Sequence changes in a minibinder against an Rrf2 family regulator

Target, an Rrf2 family transcriptional regulator from unclassified Gemella: MQFSSKLTITLHILLTIYKFQNVDKVTSTYIAESLTTNPVIIRNILGKLKKSGIISVEAGVGGAKIIKNIEDISLLDIFLAIEDDNKKLFLSHDNVNTDCPVGANVKDVINPIFNEIQIDFENSLRKIKFSSLCYDLDKRIK

Starting binder, 65 residues: QSFFELMTEGASPREKRIYREFHRKLNELEAEHDRKGGDEDPELQREMVRRYEEIREEMERELAQ

A model of the two together, with the target as the first chain:
């Protein structure tokens, strides 16, 4: 499963909420005007962010607000909130012939390398605070 | 400064009216979808996408006049 565009879209959603939550009701159609995607996709992501405790969404009136301190939100927190079943970059293949020396050993050769890459990926995301993206956005908007 | 204000900077009074009506229609669509429990119903989800596109297209047609 491809994860990269979903994270990018989620960061766009969160930055839109961050920027406008105190002056507008930030709803799925509101965000769709910035992101140029359909509001149902946005509502799905908002639901995951709400379930994780990063945002609130008020039923009936609509509107999302960031409720967790932005200094306490890592990109890893955001990634894990939206990637329920697809947290691994690499999936193991199962179709091997164990009568072949390569087939019998390939997973033991590959898996430790991919596990190390996975750990490095997660640590890289953990080091980045969402607040740094917010402050960069603030600098770029006049 | 709101998204509406940013999007309408430099717009004529007519264009601003069109954008305000567009925003009003989107808010009604959101409220109606929520009242109907739309996130639990695939048909209502498809209808929300359809209605969003219709409202957008109407706004674009009015701006093009």
């Amino acid at each position: 499963m491809q994860f990269s565009s979903k994270l990018t879209i989620t960061l766009h959603i969160l930055l839109t909420i961050y920027k406008f939550q105190n002056v507008d009701k930030v709803t799925s159609t509101y965000i769709a005007e910035s992101l140029t995607t359909n509001p149902v996709i946005i509502r799905n992501i908002l639901g995951k962010l709400k379930k994780s405790g990063i945002i609130s969404v008020e039923a009936g009136v609509g509107g999302a607000k960031i409720i967790k301190n932005i200094e306490d939100i890592s990109l890893l927190d955001i990634f894990l909130a939206i990637e329920d079943d697809n947290k691994k970059l690499f999936l193991s293949h199962d179709n091997v012939n164990t009568d072949c020396p390569v087939g019998a050993n390939v997973k033991d050769v590959i898996n430790p390398i991919f596990n190390e890459i996975q750990i490095d990926f997660e640590n890289s995301l953990r080091k980045i605070k969402f607040s740094s993206l917010c402050y960069d956005l603030d600098k770029r908007i006049k | 400064q709101s998204f509406f204000e940013l999007m309408t900077e430099g717009a004529s009074p007519r264009e601003k009216r069109i954008y305000r009506e567009f925003h009003r229609k989107l808010n009604e669509l959101e409220a109606e979808h929520d009242r109907k429990g739309g996130d639990e119903d695939p048909e209502l989800q498809r209808e929300m996408v359809r209605r969003y596109e219709e409202i957008r297209e109407e706004m674009e047609r009015e701006l093009a006049q």

The site is mostly helical. Binder helix 1 lies against target Phe20, Tyr30 and Glu33, helix 2 crosses target Thr27, Ser28 and Thr29 toward Arg43, and helix 3 covers target Pro39 and Val40. All structures and binding effects here are computed, not measured. Each mutant is compared with the parent, the best design so far, and residues belong to the binder unless assigned to the target.

In E30D + H33Q + Y52F, the original Glu30 hydrogen-bonds to target Thr27, Ser28 and Thr29 and pairs with target Arg43, which His33 also touches. Tyr52 contacts target Thr29, Ala32 and Pro39 and hydrogen-bonds to target Glu33. This mutant is predicted to bind more weakly than the parent. Asp30 keeps the salt bridge but hydrogen-bonds only to target Ser28, while Gln33 preserves its contact. Phe52 lacks the hydroxyl for target Glu33, and Arg56 loses its salt bridge there too. The thinner polar network may explain the decline.

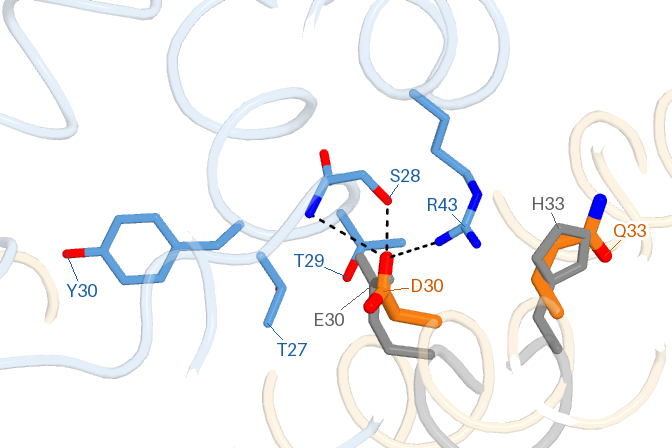
E30D and H33Q near target Thr27, Ser28, Thr29 and Arg43, with old side chains gray, new ones orange and target residues blue. In every panel, a dashed line is a polar contact in that particular model; the text follows the consensus of the predictions, so the two can differ.

E30L + R56S replaces the same glutamate and the arginine paired with target Glu33. All told, the mutant is predicted to bind far more weakly. No reliable bound arrangement emerges, plausibly because leucine cannot supply the hydrogen bonds and neither replacement can form a salt bridge.

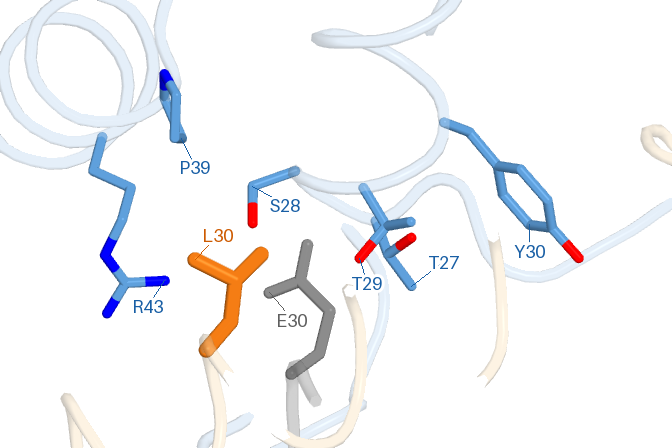
E30L beside target Thr27, Ser28, Thr29 and Arg43.

M7R + T8S changes two helix 1 residues that have no consistent target contact. The mutant is modelled as tighter than the parent, and becomes the new parent. Arg7 forms a salt bridge with target Glu33, while Ser8 stays off the interface. The added charge pair is the likely reason, although the changes are not tested separately.

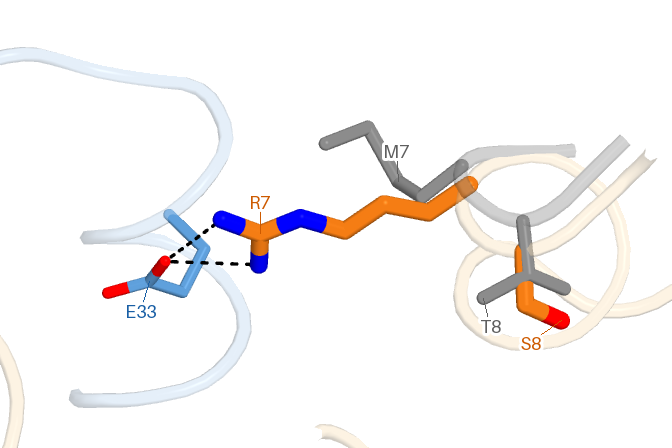
M7R and T8S with target Glu33.

F4L + E30L + Q45D alters Phe4, which grazes target Asp24, the hydrogen-bonding Glu30, and Gln45, which rests on target Val40. With these changes, the predicted verdict is severe impairment. The complex cannot be modelled with confidence. The earlier Leu30 mutant shares this result, suggesting that a hydrophobic side chain suits this polar patch poorly.

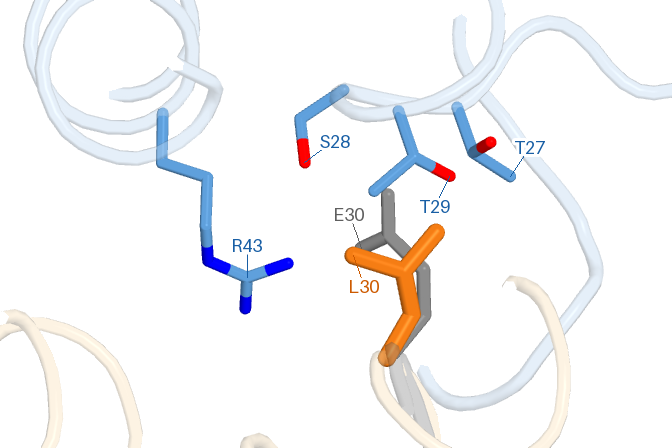
E30L, overlaid on the parent's pose, with target Thr27, Ser28, Thr29 and Arg43.

L6P + L26F replaces Leu6, in light contact with target Phe20, and Leu26, which lies against target Thr29. This mutant is expected to bind much more weakly. Phe26 retains its contact and Phe3 reaches target Ser34, but Pro6 has no steady partner, and Arg7 and Phe22 both lose target Glu33. Proline may distort helix 1, or the larger ring may displace its neighbours.

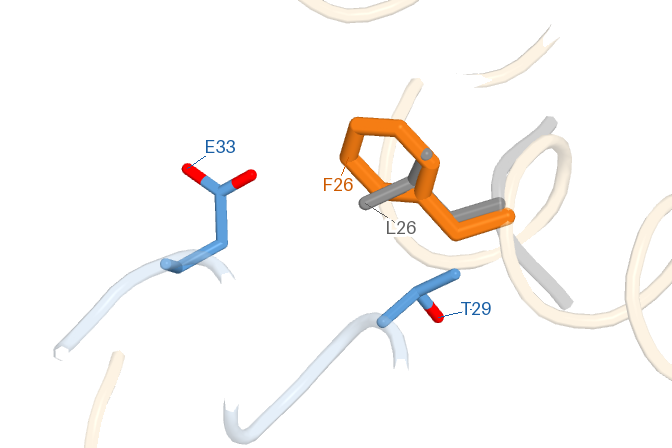
L26F near target Thr29 and Glu33.

In Q1R + S2E + R7M, the parent's Gln1 brushes target Phe20 and Val23, Ser2 touches target Asp24, and Arg7 pairs with target Glu33. Overall, predicted binding is far weaker. Arg1 remains peripheral, Glu2 brings a negative charge close to target Asp24, and Met7 gives up the salt bridge. Added repulsion and lost attraction probably combine on this acidic stretch.

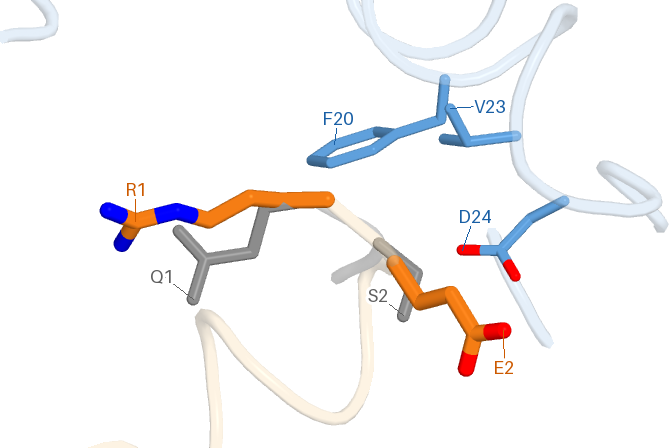
S2E and Q1R with target Phe20, Val23 and Asp24.

D34E + R56I changes the residues that form salt bridges with target Arg43 and Glu33, respectively. The mutant is predicted to be much looser than the parent. Glu34 hydrogen-bonds instead to the backbone of target Gly60, and Ile56 only skims target Glu33. Phe22 loses its contact, and Glu30 its hydrogen bond to target Thr27. Breaking charge pairs at both ends of the site likely outweighs the new bond.

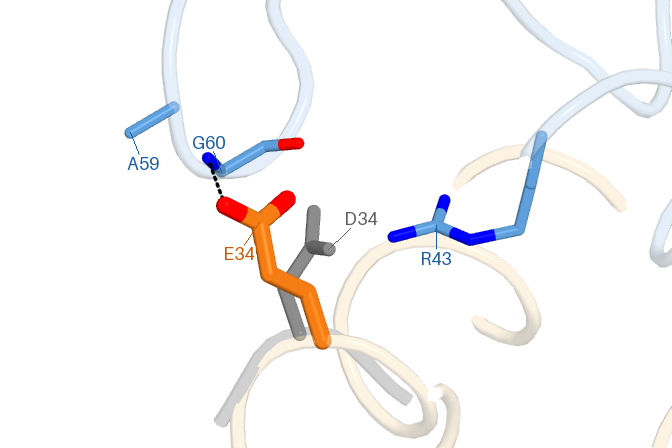
D34E near target Arg43, Ala59 and Gly60.

F3M + E30D + M48F alters Phe3, which lies on target Phe20, Tyr30 and Glu33, Glu30 in the polar patch, and Met48, which covers target Pro39, Val40 and Arg43. The expected verdict is improved binding, and all three changes are carried forward. Met3 keeps the same partners. Asp30 this time hydrogen-bonds to target Thr27, Ser28 and Thr29 while holding the salt bridge, and Phe48 meets target Thr29, Pro39 and Arg43. His23 gains target Tyr30 and the Leu26 backbone bonds to target Thr29, though Val49 leaves target Asn38. The shorter acid and larger ring may fit well together, but no single change can be credited.

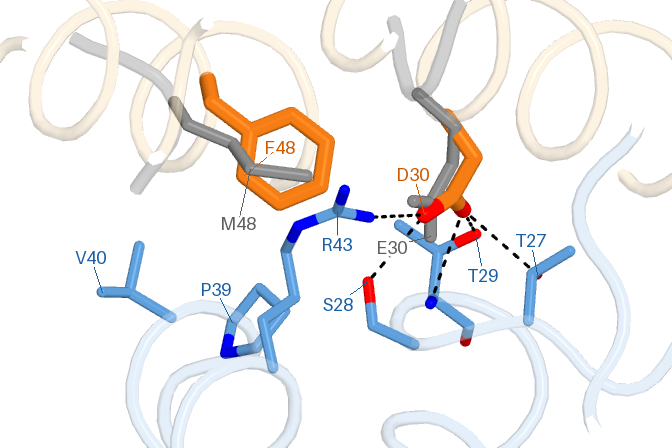
E30D and M48F with target Thr27, Ser28, Thr29, Pro39, Val40 and Arg43.

M3F + F4L + F48L replaces the newly installed Met3 and Phe48, along with Phe4, which now rests on target Tyr30 and Glu33. This mutant is predicted to show weaker binding than the parent. Phe3 covers the same residues as methionine, but Leu4 disengages, Leu48 reaches only target Pro39, and His23 loses target Tyr30. Leucine seems too small to stand in for one or both rings.

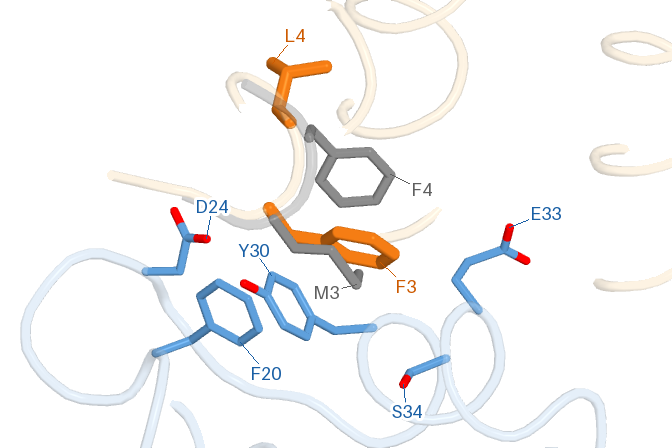
M3F and F4L near target Phe20, Asp24, Tyr30 and Glu33.

R7Q + F22I + D34E changes two partners of target Glu33 and one of target Arg43. All told, the mutant is computed to bind far more weakly. Gln7 and Glu34 make only glancing contacts in place of salt bridges, Ile22 makes no steady one, and Phe4 and His23 lose their packing. Glutamate again fails to reproduce the Asp34 pairing, so length probably matters there as well as charge.

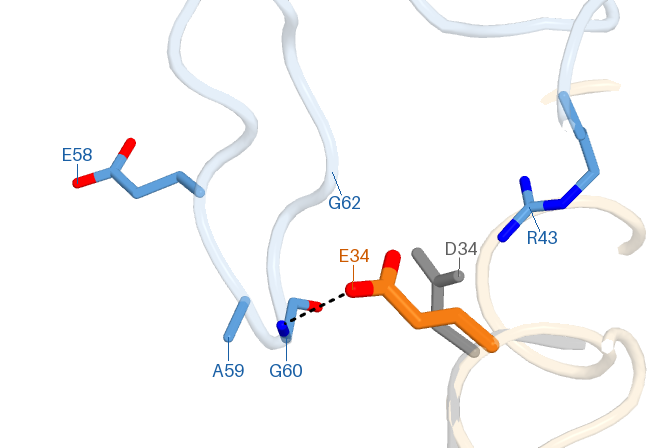
D34E with target Arg43, Glu58 and Gly60.

In L29Y + D30N + F48L, the parent's Leu29 grazes target Thr29, while Asp30 and Phe48 each contact target Thr29 and Arg43, among others. The mutant is modelled as far looser. Tyr29 finds no steady partner, and Leu48 again touches only target Pro39. Asn30 still hydrogen-bonds across the patch but, being neutral, cannot form a salt bridge with target Arg43. Lost charge and reduced packing may both contribute.

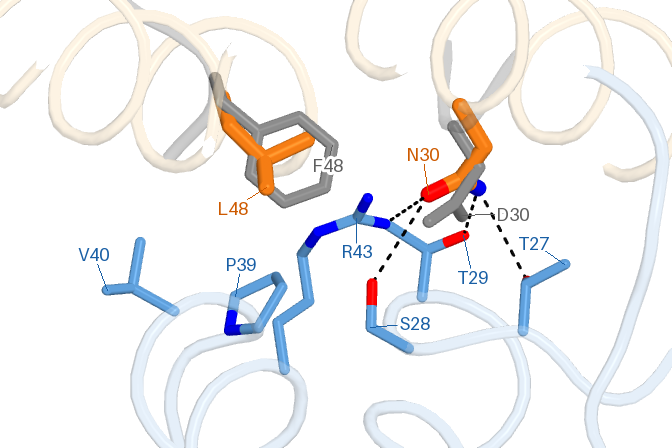
D30N and F48L near target Thr27, Ser28, Thr29, Pro39 and Arg43.

Q1E + F22S + R56L alters the peripheral Gln1 together with Phe22 and Arg56, which both engage target Glu33. If these changes are introduced, a large impairment is expected. Glu1 stays marginal, Ser22 and Leu56 lose contact, and Met3 and Phe4 also come away from target Glu33. Stripping the packing and a countercharge from around that glutamate is the likely cause.

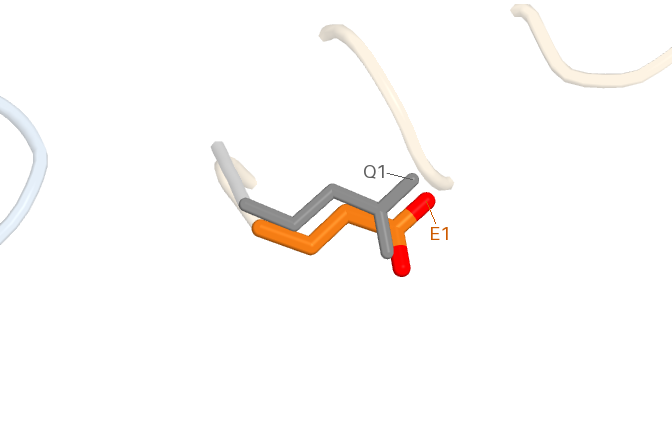
Q1E, with no target residue near enough to be drawn.

N27R + L29E + D30N replaces Asn27 and Leu29, which lightly touch target Thr27 and Thr29, respectively, and the central Asp30. Binding is expected to be weaker than the parent's. Arg27 only brushes target Asp24, Lys25 and Thr29, and Glu29 has no lasting contact. Asn30 hydrogen-bonds to target Ser28 and Arg43 but not to target Thr27 or Thr29, again suggesting that an amide is a poor substitute for the acid.

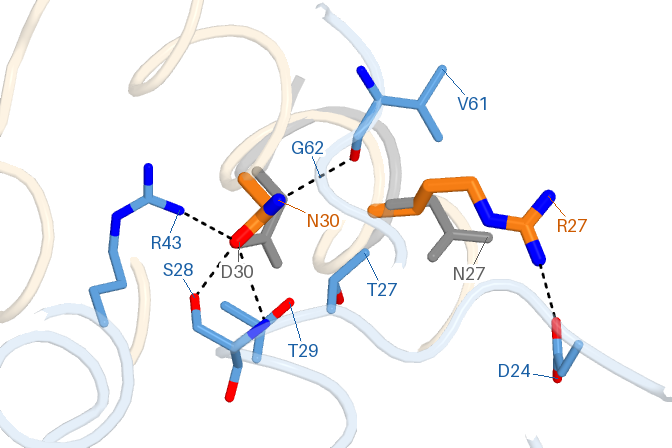
D30N and N27R with target Asp24, Thr27, Ser28, Thr29 and Arg43.

H33F + R56K changes the histidine lying against target Arg43 and the arginine paired with target Glu33. On balance, the mutant is predicted to bind more weakly. Both replacements keep those interactions. His23 and Asp39 lose packing, while Ser2 and Phe48 gain some, so the contacts do not clearly explain the result.

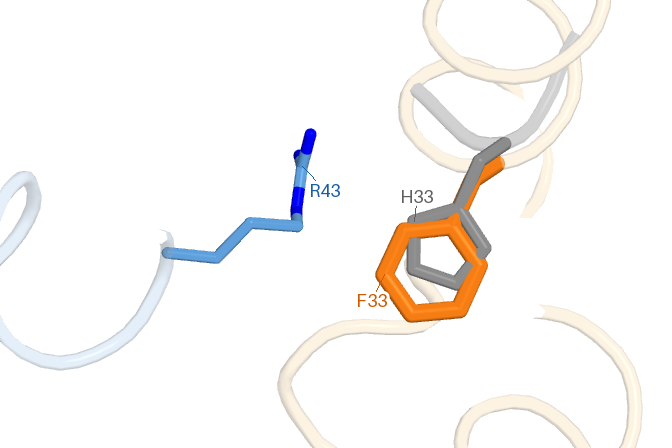
H33F beside target Arg43.

F4M + D34Y + D39L replaces Phe4, on target Tyr30 and Glu33, and two aspartates paired with target Arg43. The mutant is computed to be much looser than the parent. Its placement on the target is too uncertain to assign contacts. Removing so much negative charge from around the target's arginine is a plausible cause.

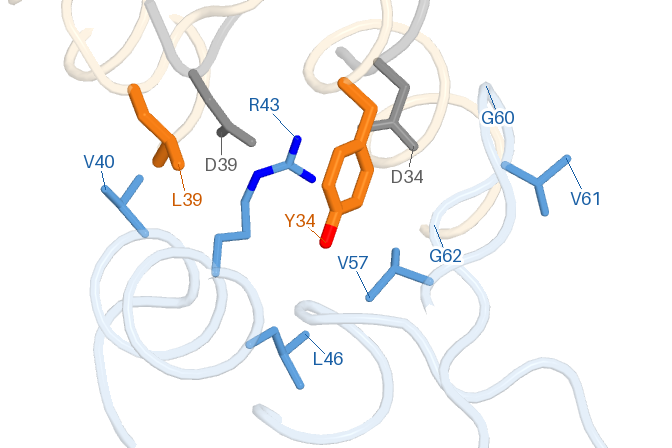
D34Y and D39L near target Val40, Arg43 and Gly60.

R7M + H23F alters Arg7, paired with target Glu33, and His23, which sits against target Tyr30. The predicted verdict for binding is impairment. Both new side chains make only faint contact, and Phe4 loses its packing on target Tyr30 and Glu33. The result fits a useful role for the Arg7 charge, although the loss of His23 may also matter.

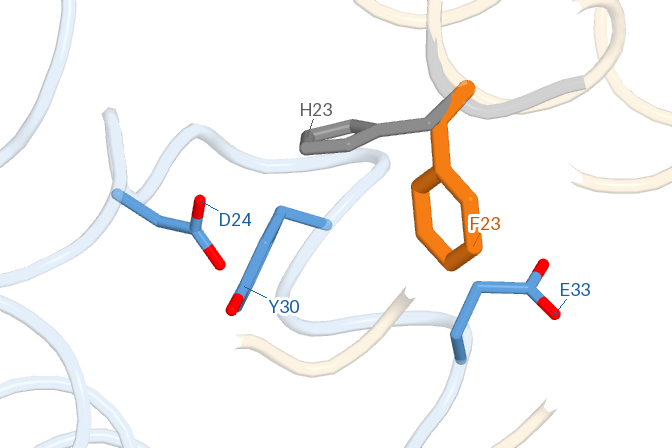
H23F with target Asp24, Tyr30 and Glu33.

In Q1F + M3I + F22Y, the parent's Gln1 skims target Phe20 and Val23, Met3 lies on target Phe20, Tyr30 and Glu33, and Phe22 touches target Glu33. This mutant is expected to bind far more weakly. Phe1 and Ile3 keep the same contacts and Tyr22 adds a hydrogen bond to target Glu33, but the Arg56 salt bridge and Leu26 backbone bond disappear. The new hydroxyl may compete with Arg56, though the contacts hardly account for so large a drop.

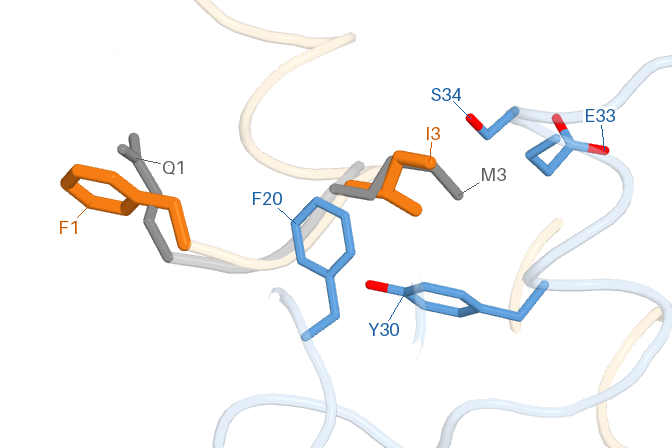
M3I and Q1F near target Phe20, Tyr30, Glu33 and Ser34.

The best design overall carries F3M + M7R + T8S + E30D + M48F. Its interface is modelled with confidence, and it is predicted to bind far better than the starting binder.

Final binder: QSMFELRSEGASPREKRIYREFHRKLNELDAEHDRKGGDEDPELQREFVRRYEEIREEMERELAQ

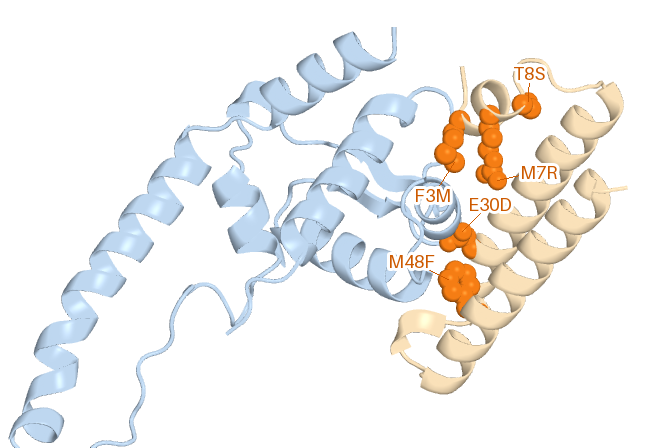
The final complex, with the target pale blue, the binder pale orange and side chains that differ from the start as orange spheres.

Because every mutant combines changes, the preferences of single positions remain inferences. The predictions favor an acid at binder position 30, aspartate in the best design, that hydrogen-bonds to target Thr27, Ser28 and Thr29 and joins binder Asp34 and Asp39 around target Arg43. For target Glu33, they favor arginines at binder positions 7 and 56, supported by the Tyr52 hydroxyl and the Phe22 ring. Packing comes from Met3, Phe4 and His23 around target Tyr30, from Leu26 on target Thr29, and from the aromatic Phe48 and Tyr52 over target Thr29 and Pro39.

The predictions argue against neutralizing the acids that face target Arg43, lengthening binder Asp34, replacing Arg7, Phe22 or Arg56, and shrinking Phe4 or Phe48 to leucine. They also disfavor a proline within helix 1 and an acidic side chain beside target Asp24.